# Fitting a helical minibinder to an archaeal PadR-family protein

The surface covered by the binder was a largely helical face of an archaeal protein containing a PadR N-terminal domain, a fold found in transcription regulators. Oily side chains lined its middle, with charged residues and loops around the rim. Every structure and every binding outcome described here came from prediction, and none was measured.

Target sequence: MSDPTESTPCCPPDCCDMRGLLTFQILWELDKEEMNGQQIAEKIAVRRGSKPTPGTIYPALKELKQGGLIKGRRNGRQIIYHLTPEGKKGLAEASRYFLQAFGDIAEDVKVKVIVIKGEDCGC

Starting binder, 92 residues: DDAVERAVAYFYRALEAAEGGGLEAVERIERQALRMMLSYFFRLVRELLRGFRRGEAEERRKRLEERLEKMRERFKRLFKRFREVLEKLEQQ

Predicted structure:
Amino acid sequence: MSDPTESTPCCPPDCCDMRGLLTFQILWELDKEEMNGQQIAEKIAVRRGSKPTPGTIYPALKELKQGGLIKGRRNGRQIIYHLTPEGKKGLAEASRYFLQAFGDIAEDVKVKVIVIKGEDCGC
Amino acid sequence: DDAVERAVAYFYRALEAAEGGGLEAVERIERQALRMMLSYFFRLVRELLRGFRRGEAEERRKRLEERLEKMRERFKRLFKRFREVLEKLEQQ
Repeated sequence: MSDPTESTPCCPPDCCDMRGLLTFQILWELDKEEMNGQQIAEKIAVRRGSKPTPGTIYPALKELKQGGLIKGRRNGRQIIYHLTPEGKKGLAEASRYFLQAFGDIAEDVKVKVIVIKGEDCGC
Repeated sequence: DDAVERAVAYFYRALEAAEGGGLEAVERIERQALRMMLSYFFRLVRELLRGFRRGEAEERRKRLEERLEKMRERFKRLFKRFREVLEKLEQQ
């Protein structure tokens, strides 16, 4: 239950919308090899410590496909996804922006390990 | 509305409140601030990725770059303040 206000973004600091991270992780894994949705989820789980659910990952895959960043082809009963040229460009751009945003910050923040766990943050 | 400005204002106040609790309390708030910055960053990246097929990609990209730079500068200033407080506490 949220209390609507004049400015109603997710509640800082209690809100953590990591859907953009998931999108980035999907592109990152597909840059390495083609795979189906289950395989993508398994690869992401290795880095996160928990596996994104179907209710989380398949909407992200749909969004990336609709945006033209990935394509699927049928292989038997499965859909095998791969990056398009636009997807490769998008990944490269996102990676460049990440280094620009966090390169100097990482030097100033005394944080040994940041473990990003879970798929959602409550609002 | 500028969610970055609200988040940064919150963390300045949280830092002030946590200062009396010592290094551990301040470091906890700093980690929360870093997590918030990551959340905003990836929200903006998701917007970039949504627009890659559209013919207006360059204009959206320029706006995204402006938003990212604003976010970076505001959080960088905040983290500098955290460093100053942590250094003072470490000398005690």

The binder laid its second helix across this face, from the target's F102 and I105, past F98 and F24, to L27 and L69. Its third helix ran alongside, over the target's Y97 and A101. A script chose swaps in the binder, and each candidate was compared with the incumbent, the best design up to that point.

## R43N

Within the binder, the R43N swap was predicted to leave affinity about the same. The arginine, on the second helix, had only grazed the target's D17, whereas asparagine hydrogen-bonded to the target backbone at D17 and G20. Exposed polar groups give up bonds to water when they pair, which may explain why the new bonds brought no clear benefit. The starting design remained the incumbent.

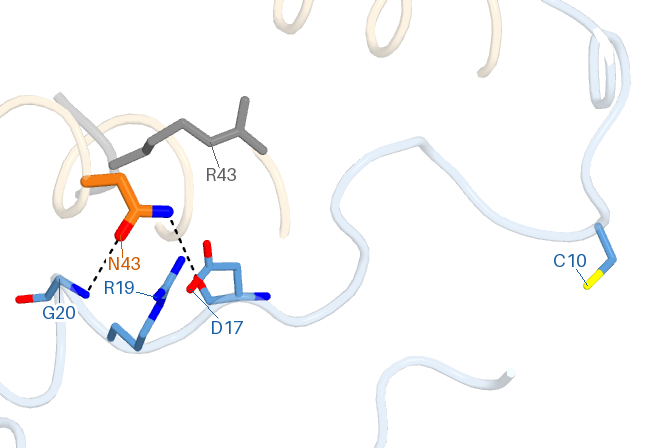
R43N beside the target's D17, R19 and G20, with the old side chain in gray, the new one in orange and target residues in blue. Throughout, dashed lines are the polar contacts of just the one model drawn; the description keeps to bonds found in a majority of the models.

## L38M+L64V+R72E

The L38M+L64V+R72E candidate showed better predicted binding. On the second helix, M38 rested against the target's F102, as leucine had. On the third, position 64 made no lasting target contact with either side chain. R72 had touched the target's A101 and formed a salt bridge with D104, while E72 kept A101 and both packed against and hydrogen-bonded to Q100.

The binder's L34 also reached the target's I105, and its L48 reached E93. No single swap could take the credit, and all three were carried forward in the new incumbent.

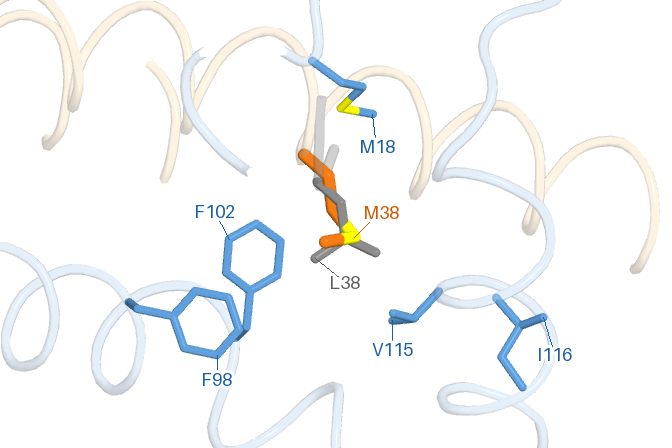
L38M among the target's M18, F98, F102 and V115.

## A7V+M36I+F41M

With A7V+M36I+F41M, the complex was expected to be far less stable. V7, on the first helix, picked up the target's P13, and I36, on the second, added P12 to an existing contact with C15. Nearby, F41 had fitted among the target's Y97, F98, A101 and F102, but methionine held only F98. Losing a broad ring from this aromatic cluster plausibly outweighed the gains at the edge, though the swaps were not tested separately.

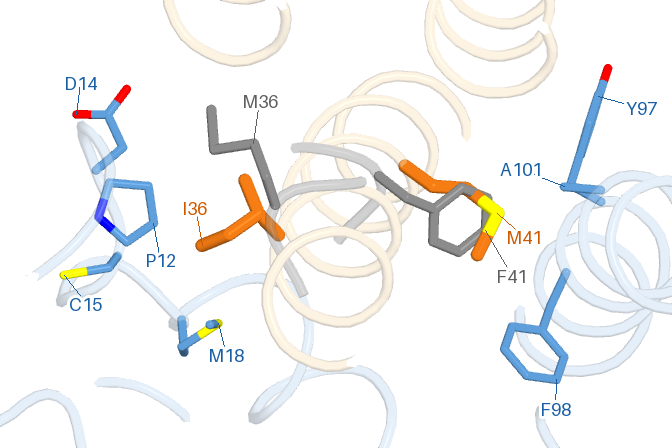
F41M and M36I with the target's P12, C15, Y97, F98 and A101.

## V45W

In the predictions, V45W looked like a much worse binder than the incumbent. Valine, on the second helix, had lightly brushed the target's A94. Tryptophan pressed against E93, A94 and Y97, but the binder shifted, separating its M38 from the target's F102 and its F41 from A101. The space probably suited a small side chain, and the large ring made its contacts at its neighbours' expense.

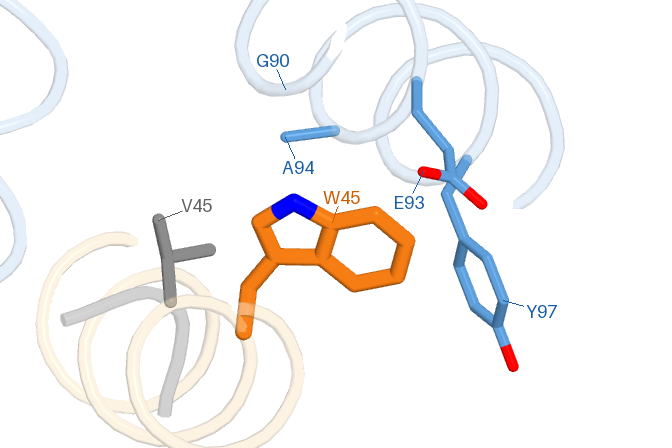
V45W beside the target's G90, E93, A94 and Y97.

## F42L+R53I+L68W

F42L+R53I+L68W was predicted to make the binder far looser. In the incumbent, F42 lay against the target's G20, L21, F24 and F98. R53, in the loop after the second helix, touched the target's Q66 and G67, and L68, on the third helix, leaned on Y97. The candidate could not be placed reliably on the target, so there were no new contacts to show which swap mattered.

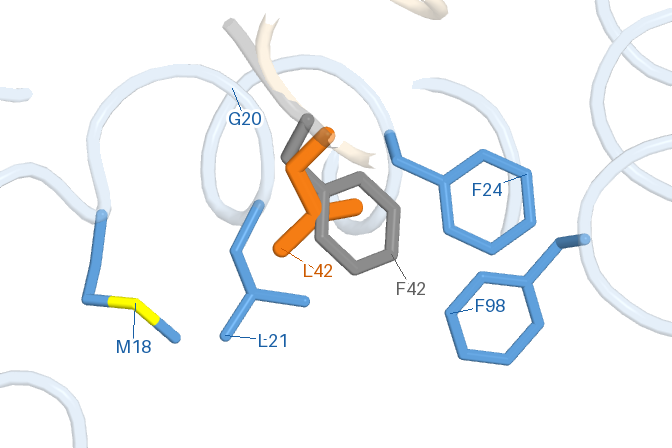
F42L with the target's G20, L21, F24 and F98.

## Y10W

The Y10W swap had little effect on computed affinity. Tyrosine, on the first helix, had skimmed the target's P12, and tryptophan found no steady partner. The binder's L34 lost the target's I105 and its L48 lost E93 without evident cost, a reminder that contacts can come and go without deciding an outcome. The incumbent stayed.

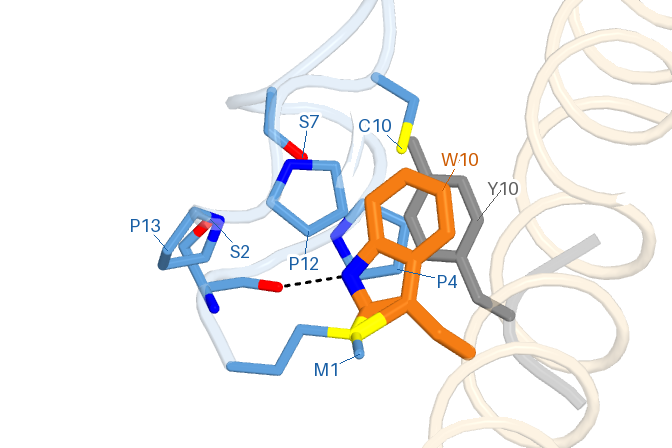
Y10W near the target's C10, P12 and P13.

## F52L

The F52L candidate showed essentially unchanged predicted binding. At the end of the second helix, phenylalanine had covered the target's K89, G90 and E93, while leucine made only glancing contact with E86, G90 and E93. A ring on this polar rim apparently added little that leucine could not supply. The swap was not kept.

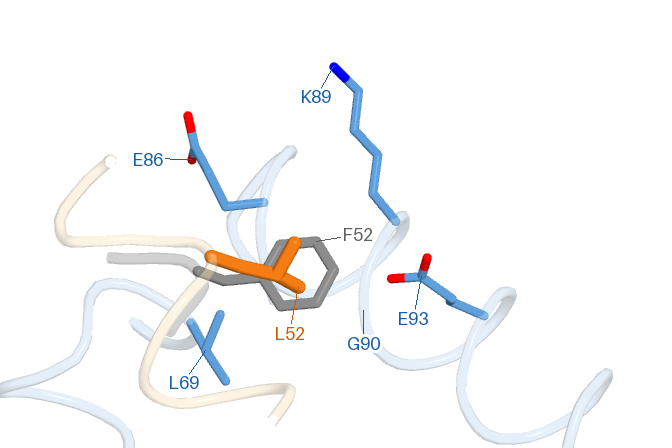
F52L beside the target's E86, K89, G90 and E93.

## M37F

Once the binder acquired M37F, the modelled complex was less stable. Methionine, on the second helix, had touched the target's A101, F102 and I105. Phenylalanine kept F102 and I105 but lost A101. Both side chains are hydrophobic, so shape was the likely difference: a flexible chain can follow an uneven surface that a rigid ring cannot.

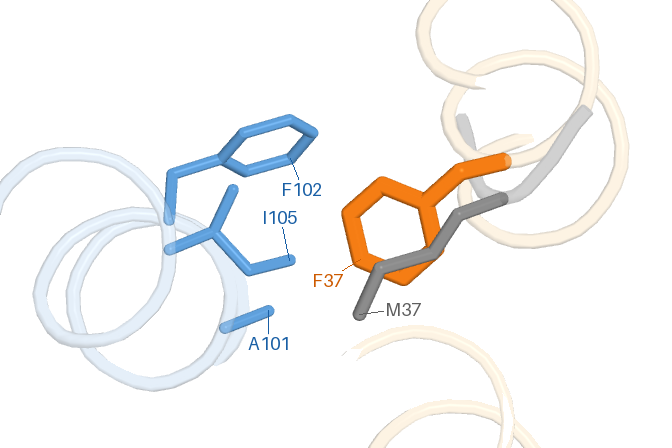
M37F against the target's A101, F102 and I105.

## L68A+E69K+E72R

L68A+E69K+E72R, all on the third helix, looked like a worse binder than the incumbent in the models. Alanine no longer reached the target's Y97, and position 69 had no steady contact before or after. R72 still lay against the target's Q100 and A101 but lacked glutamate's hydrogen bond to Q100. Either loss could have contributed.

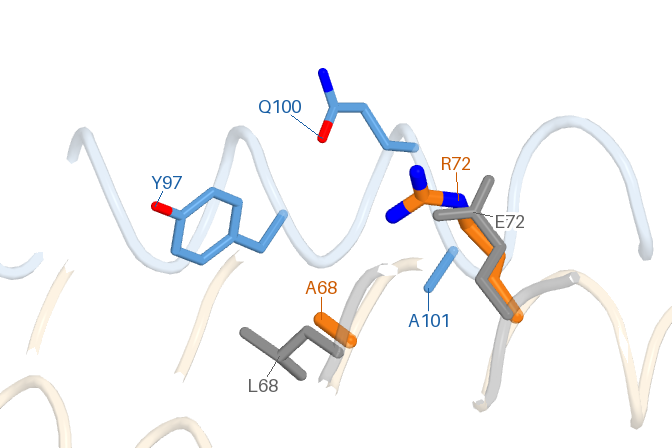
E72R and L68A with the target's Y97, Q100 and A101.

## R35M+F41L+R53K

R35M+F41L+R53K was expected to give a much looser binder. R35, on the second helix, had only brushed the target's M18 and its tail around D120. F41 had occupied the aromatic cluster, and R53 had hydrogen-bonded to the backbone of the target's Q66. No dependable binding arrangement emerged for the candidate. Losing the F41 ring was a reasonable suspect, but the other swaps could not be cleared.

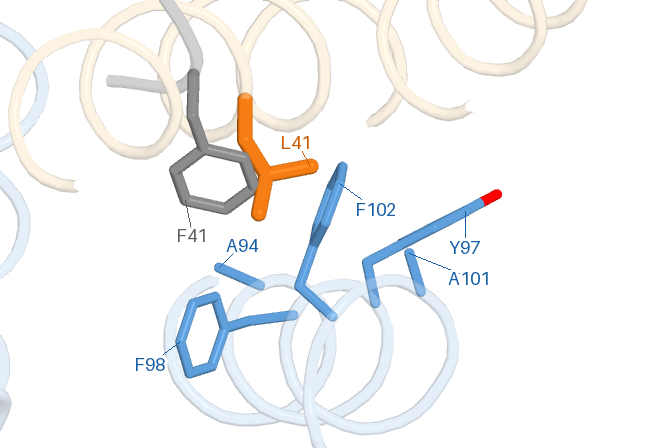
F41L among the target's Y97, F98, A101 and F102.

## L49E+R50K+F79S

The L49E+R50K+F79S swaps sharply decreased predicted affinity. On the second helix, L49 had nestled against the target's L27, L69 and G90, and R50 had paired with E63. On the third, F79 had touched the target's I105. The prediction left the candidate's position uncertain. Lysine preserved a positive charge, whereas glutamate and serine replaced oily side chains with polar ones, making those the more likely causes.

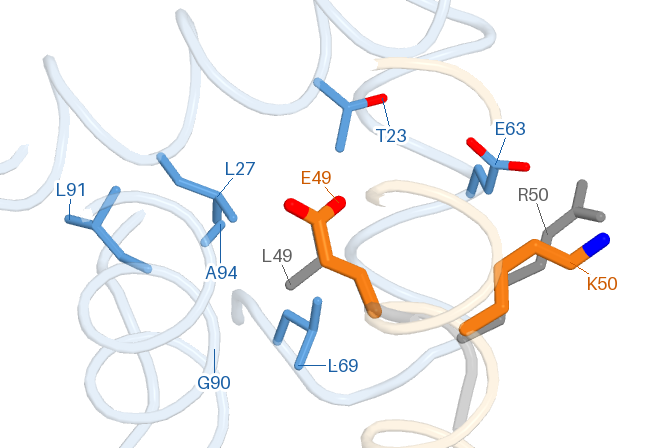
L49E and R50K near the target's L27, E63, L69 and G90, with the candidate overlaid on the earlier design's pose.

## S39T

The S39T candidate showed about the same computed binding. Serine, on the second helix, had touched the target's C15 and hydrogen-bonded to the backbone of D17. Threonine touched both and moved the hydrogen bond to the backbone of C15. Either small hydroxyl side chain seemed able to serve this target loop, and serine was retained.

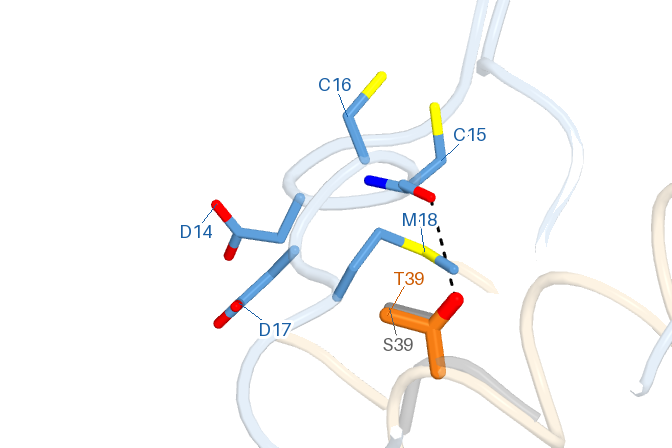
S39T beside the target's D14, C15, C16 and D17.

## L34W+F42L+K76W

With L34W+F42L+K76W, the complex was predicted to be much less stable. On the second helix, W34 kept the target's F102 and I105 and added V111. On the third, W76 hydrogen-bonded to the target backbone at A101, where lysine had bonded at Q100.

L42 held the target's G20 and L21 and gained M18, but lost F24 and F98. Both candidates containing F42L fared very poorly, suggesting that the ring was needed to reach those aromatic partners, although neither isolated the swap.

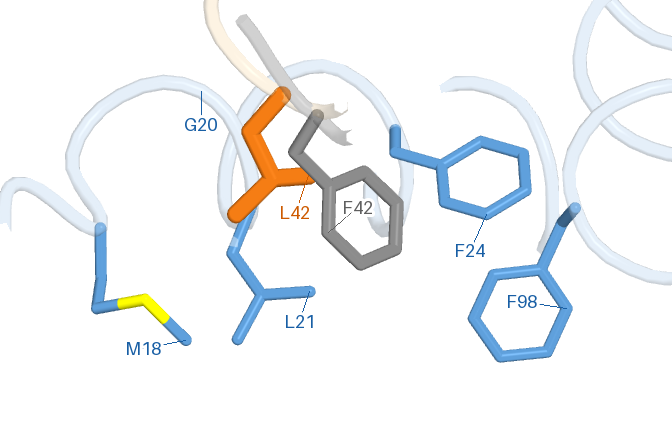
F42L among the target's M18, G20, L21, F24 and F98.

## E27D+R31F+F41W

E27D+R31F+F41W was modelled as a far worse binder than the incumbent. Of these second-helix positions, only F41 had made steady target contacts, and the candidate settled into no trustworthy pose. Tryptophan may have been too bulky for the space among the target's Y97, F98, A101 and F102. Together with the methionine and leucine candidates, this hinted at a close fit for phenylalanine, though each carried other swaps.

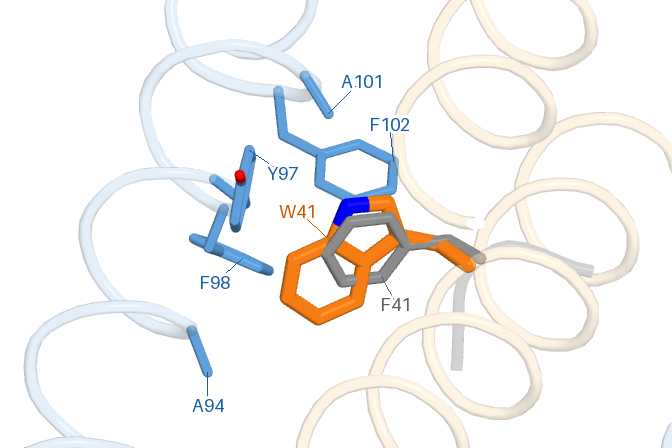
F41W with the target's Y97, F98, A101 and F102.

## R35H+L48N+R50K

R35H+L48N+R50K made the binder far looser in the predictions. H35, like arginine, only skimmed the target, and K50 preserved the salt bridge to the target's E63. The clearest difference was at position 48 on the second helix, where leucine had rested on the target's E93 and Y97 and asparagine scarcely reached them. Lost nonpolar packing may have contributed, but these modest changes did not fully explain so large a drop.

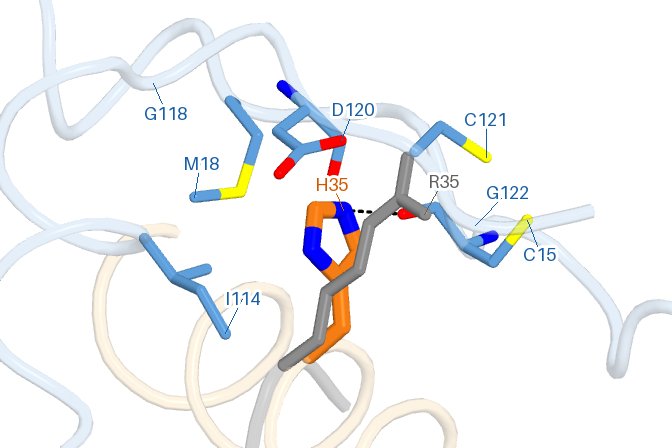
R35H near the target's M18, I114, D120 and C121.

## E27Q+L48F+L49E

The E27Q+L48F+L49E swaps lowered the expected affinity. Position 27 stayed clear of the target, and F48 lost leucine's hold on the target's E93 and Y97. E49 left the patch formed by the target's L27, L69 and G90 and lay near E93, another negative charge. The binder shifted, and its M38 lost the target's F102. A carboxylate is costly to bury among leucines, which could account for part of the decline in both L49E candidates.

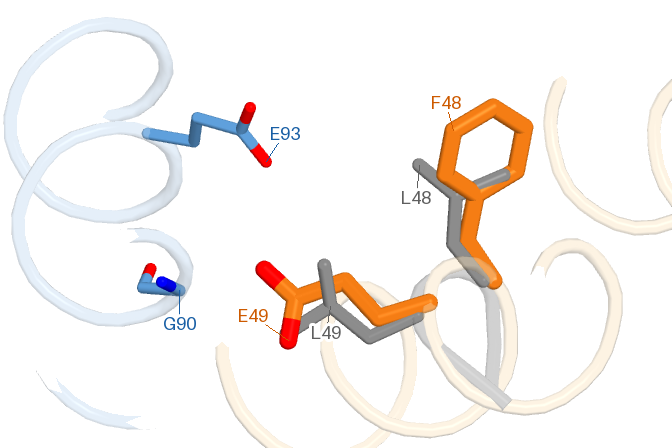
L49E and L48F near the target's G90 and E93, with the previous binder overlaid on the new pose.

## L48V

The L48V candidate showed poorer predicted binding. Leucine had packed against the target's E93 and Y97, while the shorter valine just grazed Y97. Because this swap came alone, it showed that hydrophobicity was not enough here. Leucine's reach and shape probably mattered, consistent with the weak or absent contacts of asparagine and phenylalanine at the same position.

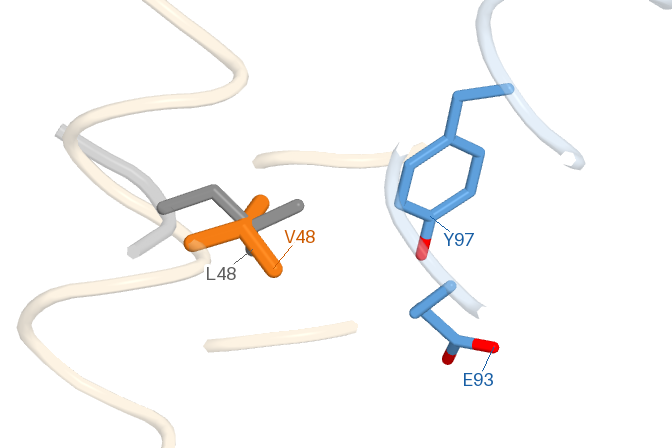
L48V beside the target's E93 and Y97.

## R35M+R46L+E72R

Given R35M+R46L+E72R, the computed complex was far less stable. M35 settled against the target's M18, and R72 exchanged the hydrogen bond to Q100 for contacts including a salt bridge with D104. On the second helix, R46 had touched the target's R19 and G20 and paired with E63, whereas leucine met only T23.

The binder shifted, pulling its M38 from the target's F102 and its F41 from A101. R46 may have helped hold the helix in register despite the like charge of the target's R19, but it was never changed alone.

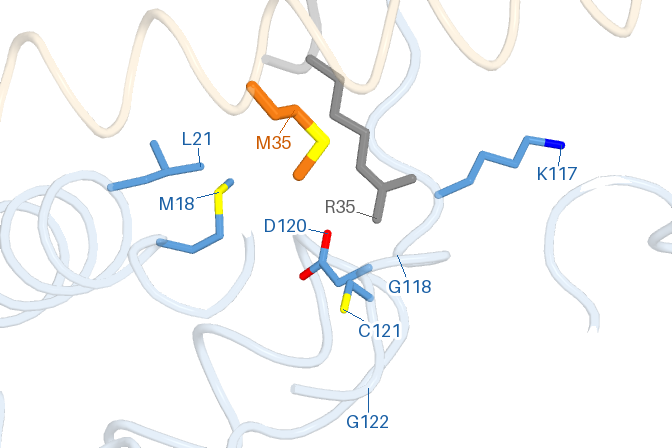
R35M near the target's M18, L21, D120 and C121.

## R53M

In the predictions, R53M looked like a better binder than the incumbent. Arginine, in the loop, had touched the target's G67 and hydrogen-bonded to the backbone of Q66. Methionine gave up that bond and lay against E63, L64, G67 and L69. The binder's R54 also gained a backbone-to-backbone hydrogen bond with the target's G67, although its L49 lost L69.

A flexible, uncharged side chain probably suited the small oily recess beside the target's leucines. Isoleucine and lysine had appeared here only with other swaps, so their own effects remained unknown. R53M was carried forward.

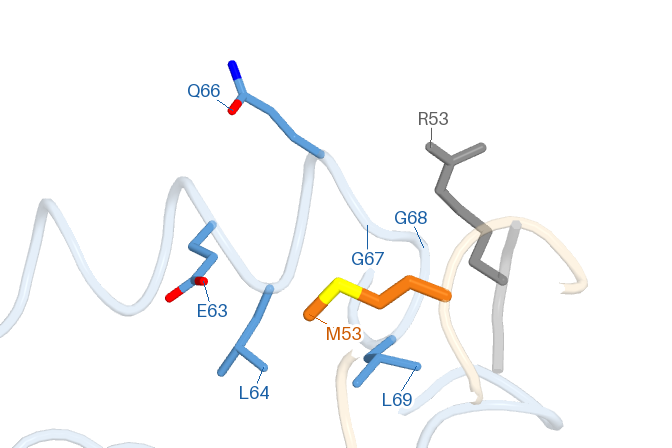
R53M among the target's E63, L64, Q66, G67 and L69.

## What this target wants from a binder

The best design overall carried L38M+R53M+L64V+R72E. It was predicted to bind far better than the starting design, with a confidently modelled interface.

Final binder: DDAVERAVAYFYRALEAAEGGGLEAVERIERQALRMMMSYFFRLVRELLRGFMRGEAEERRKRVEERLEKMEERFKRLFKRFREVLEKLEQQ

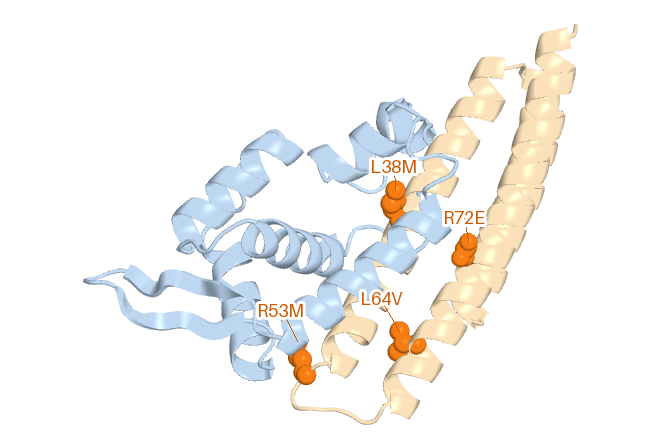
The whole final complex, with the target in pale blue, the binder in pale orange and the side chains that differ from the start as orange spheres.

The predictions favored a well-fitted hydrophobic stripe along the binder's second helix. Phenylalanine suited positions 41 and 42, facing the target's F24, Y97, F98 and F102, though that evidence came from combined swaps. Single swaps supported flexible methionine at 37, small valine at 45, leucine at 48 and methionine at 53, the last against the target's L64 and L69. The binder's L49 continued the stripe over the target's L27.

Around it, the favored design paired the binder's R46 and R50 with the target's E63 and its L68 with Y97. Its M38 lay on the target's F102 and its E72 bonded to Q100, but these arrived together with V64 and their separate value was unresolved. Binder positions 10, 39, 43 and 52 tolerated the alternatives tried.

The predictions argued against bulky rings at 37 and 45, a shorter side chain at 48 and, less directly, a negative charge at 49 or replacement of F41, F42 or R46. Added contacts at the rim did not make up for a disturbed fit in the middle.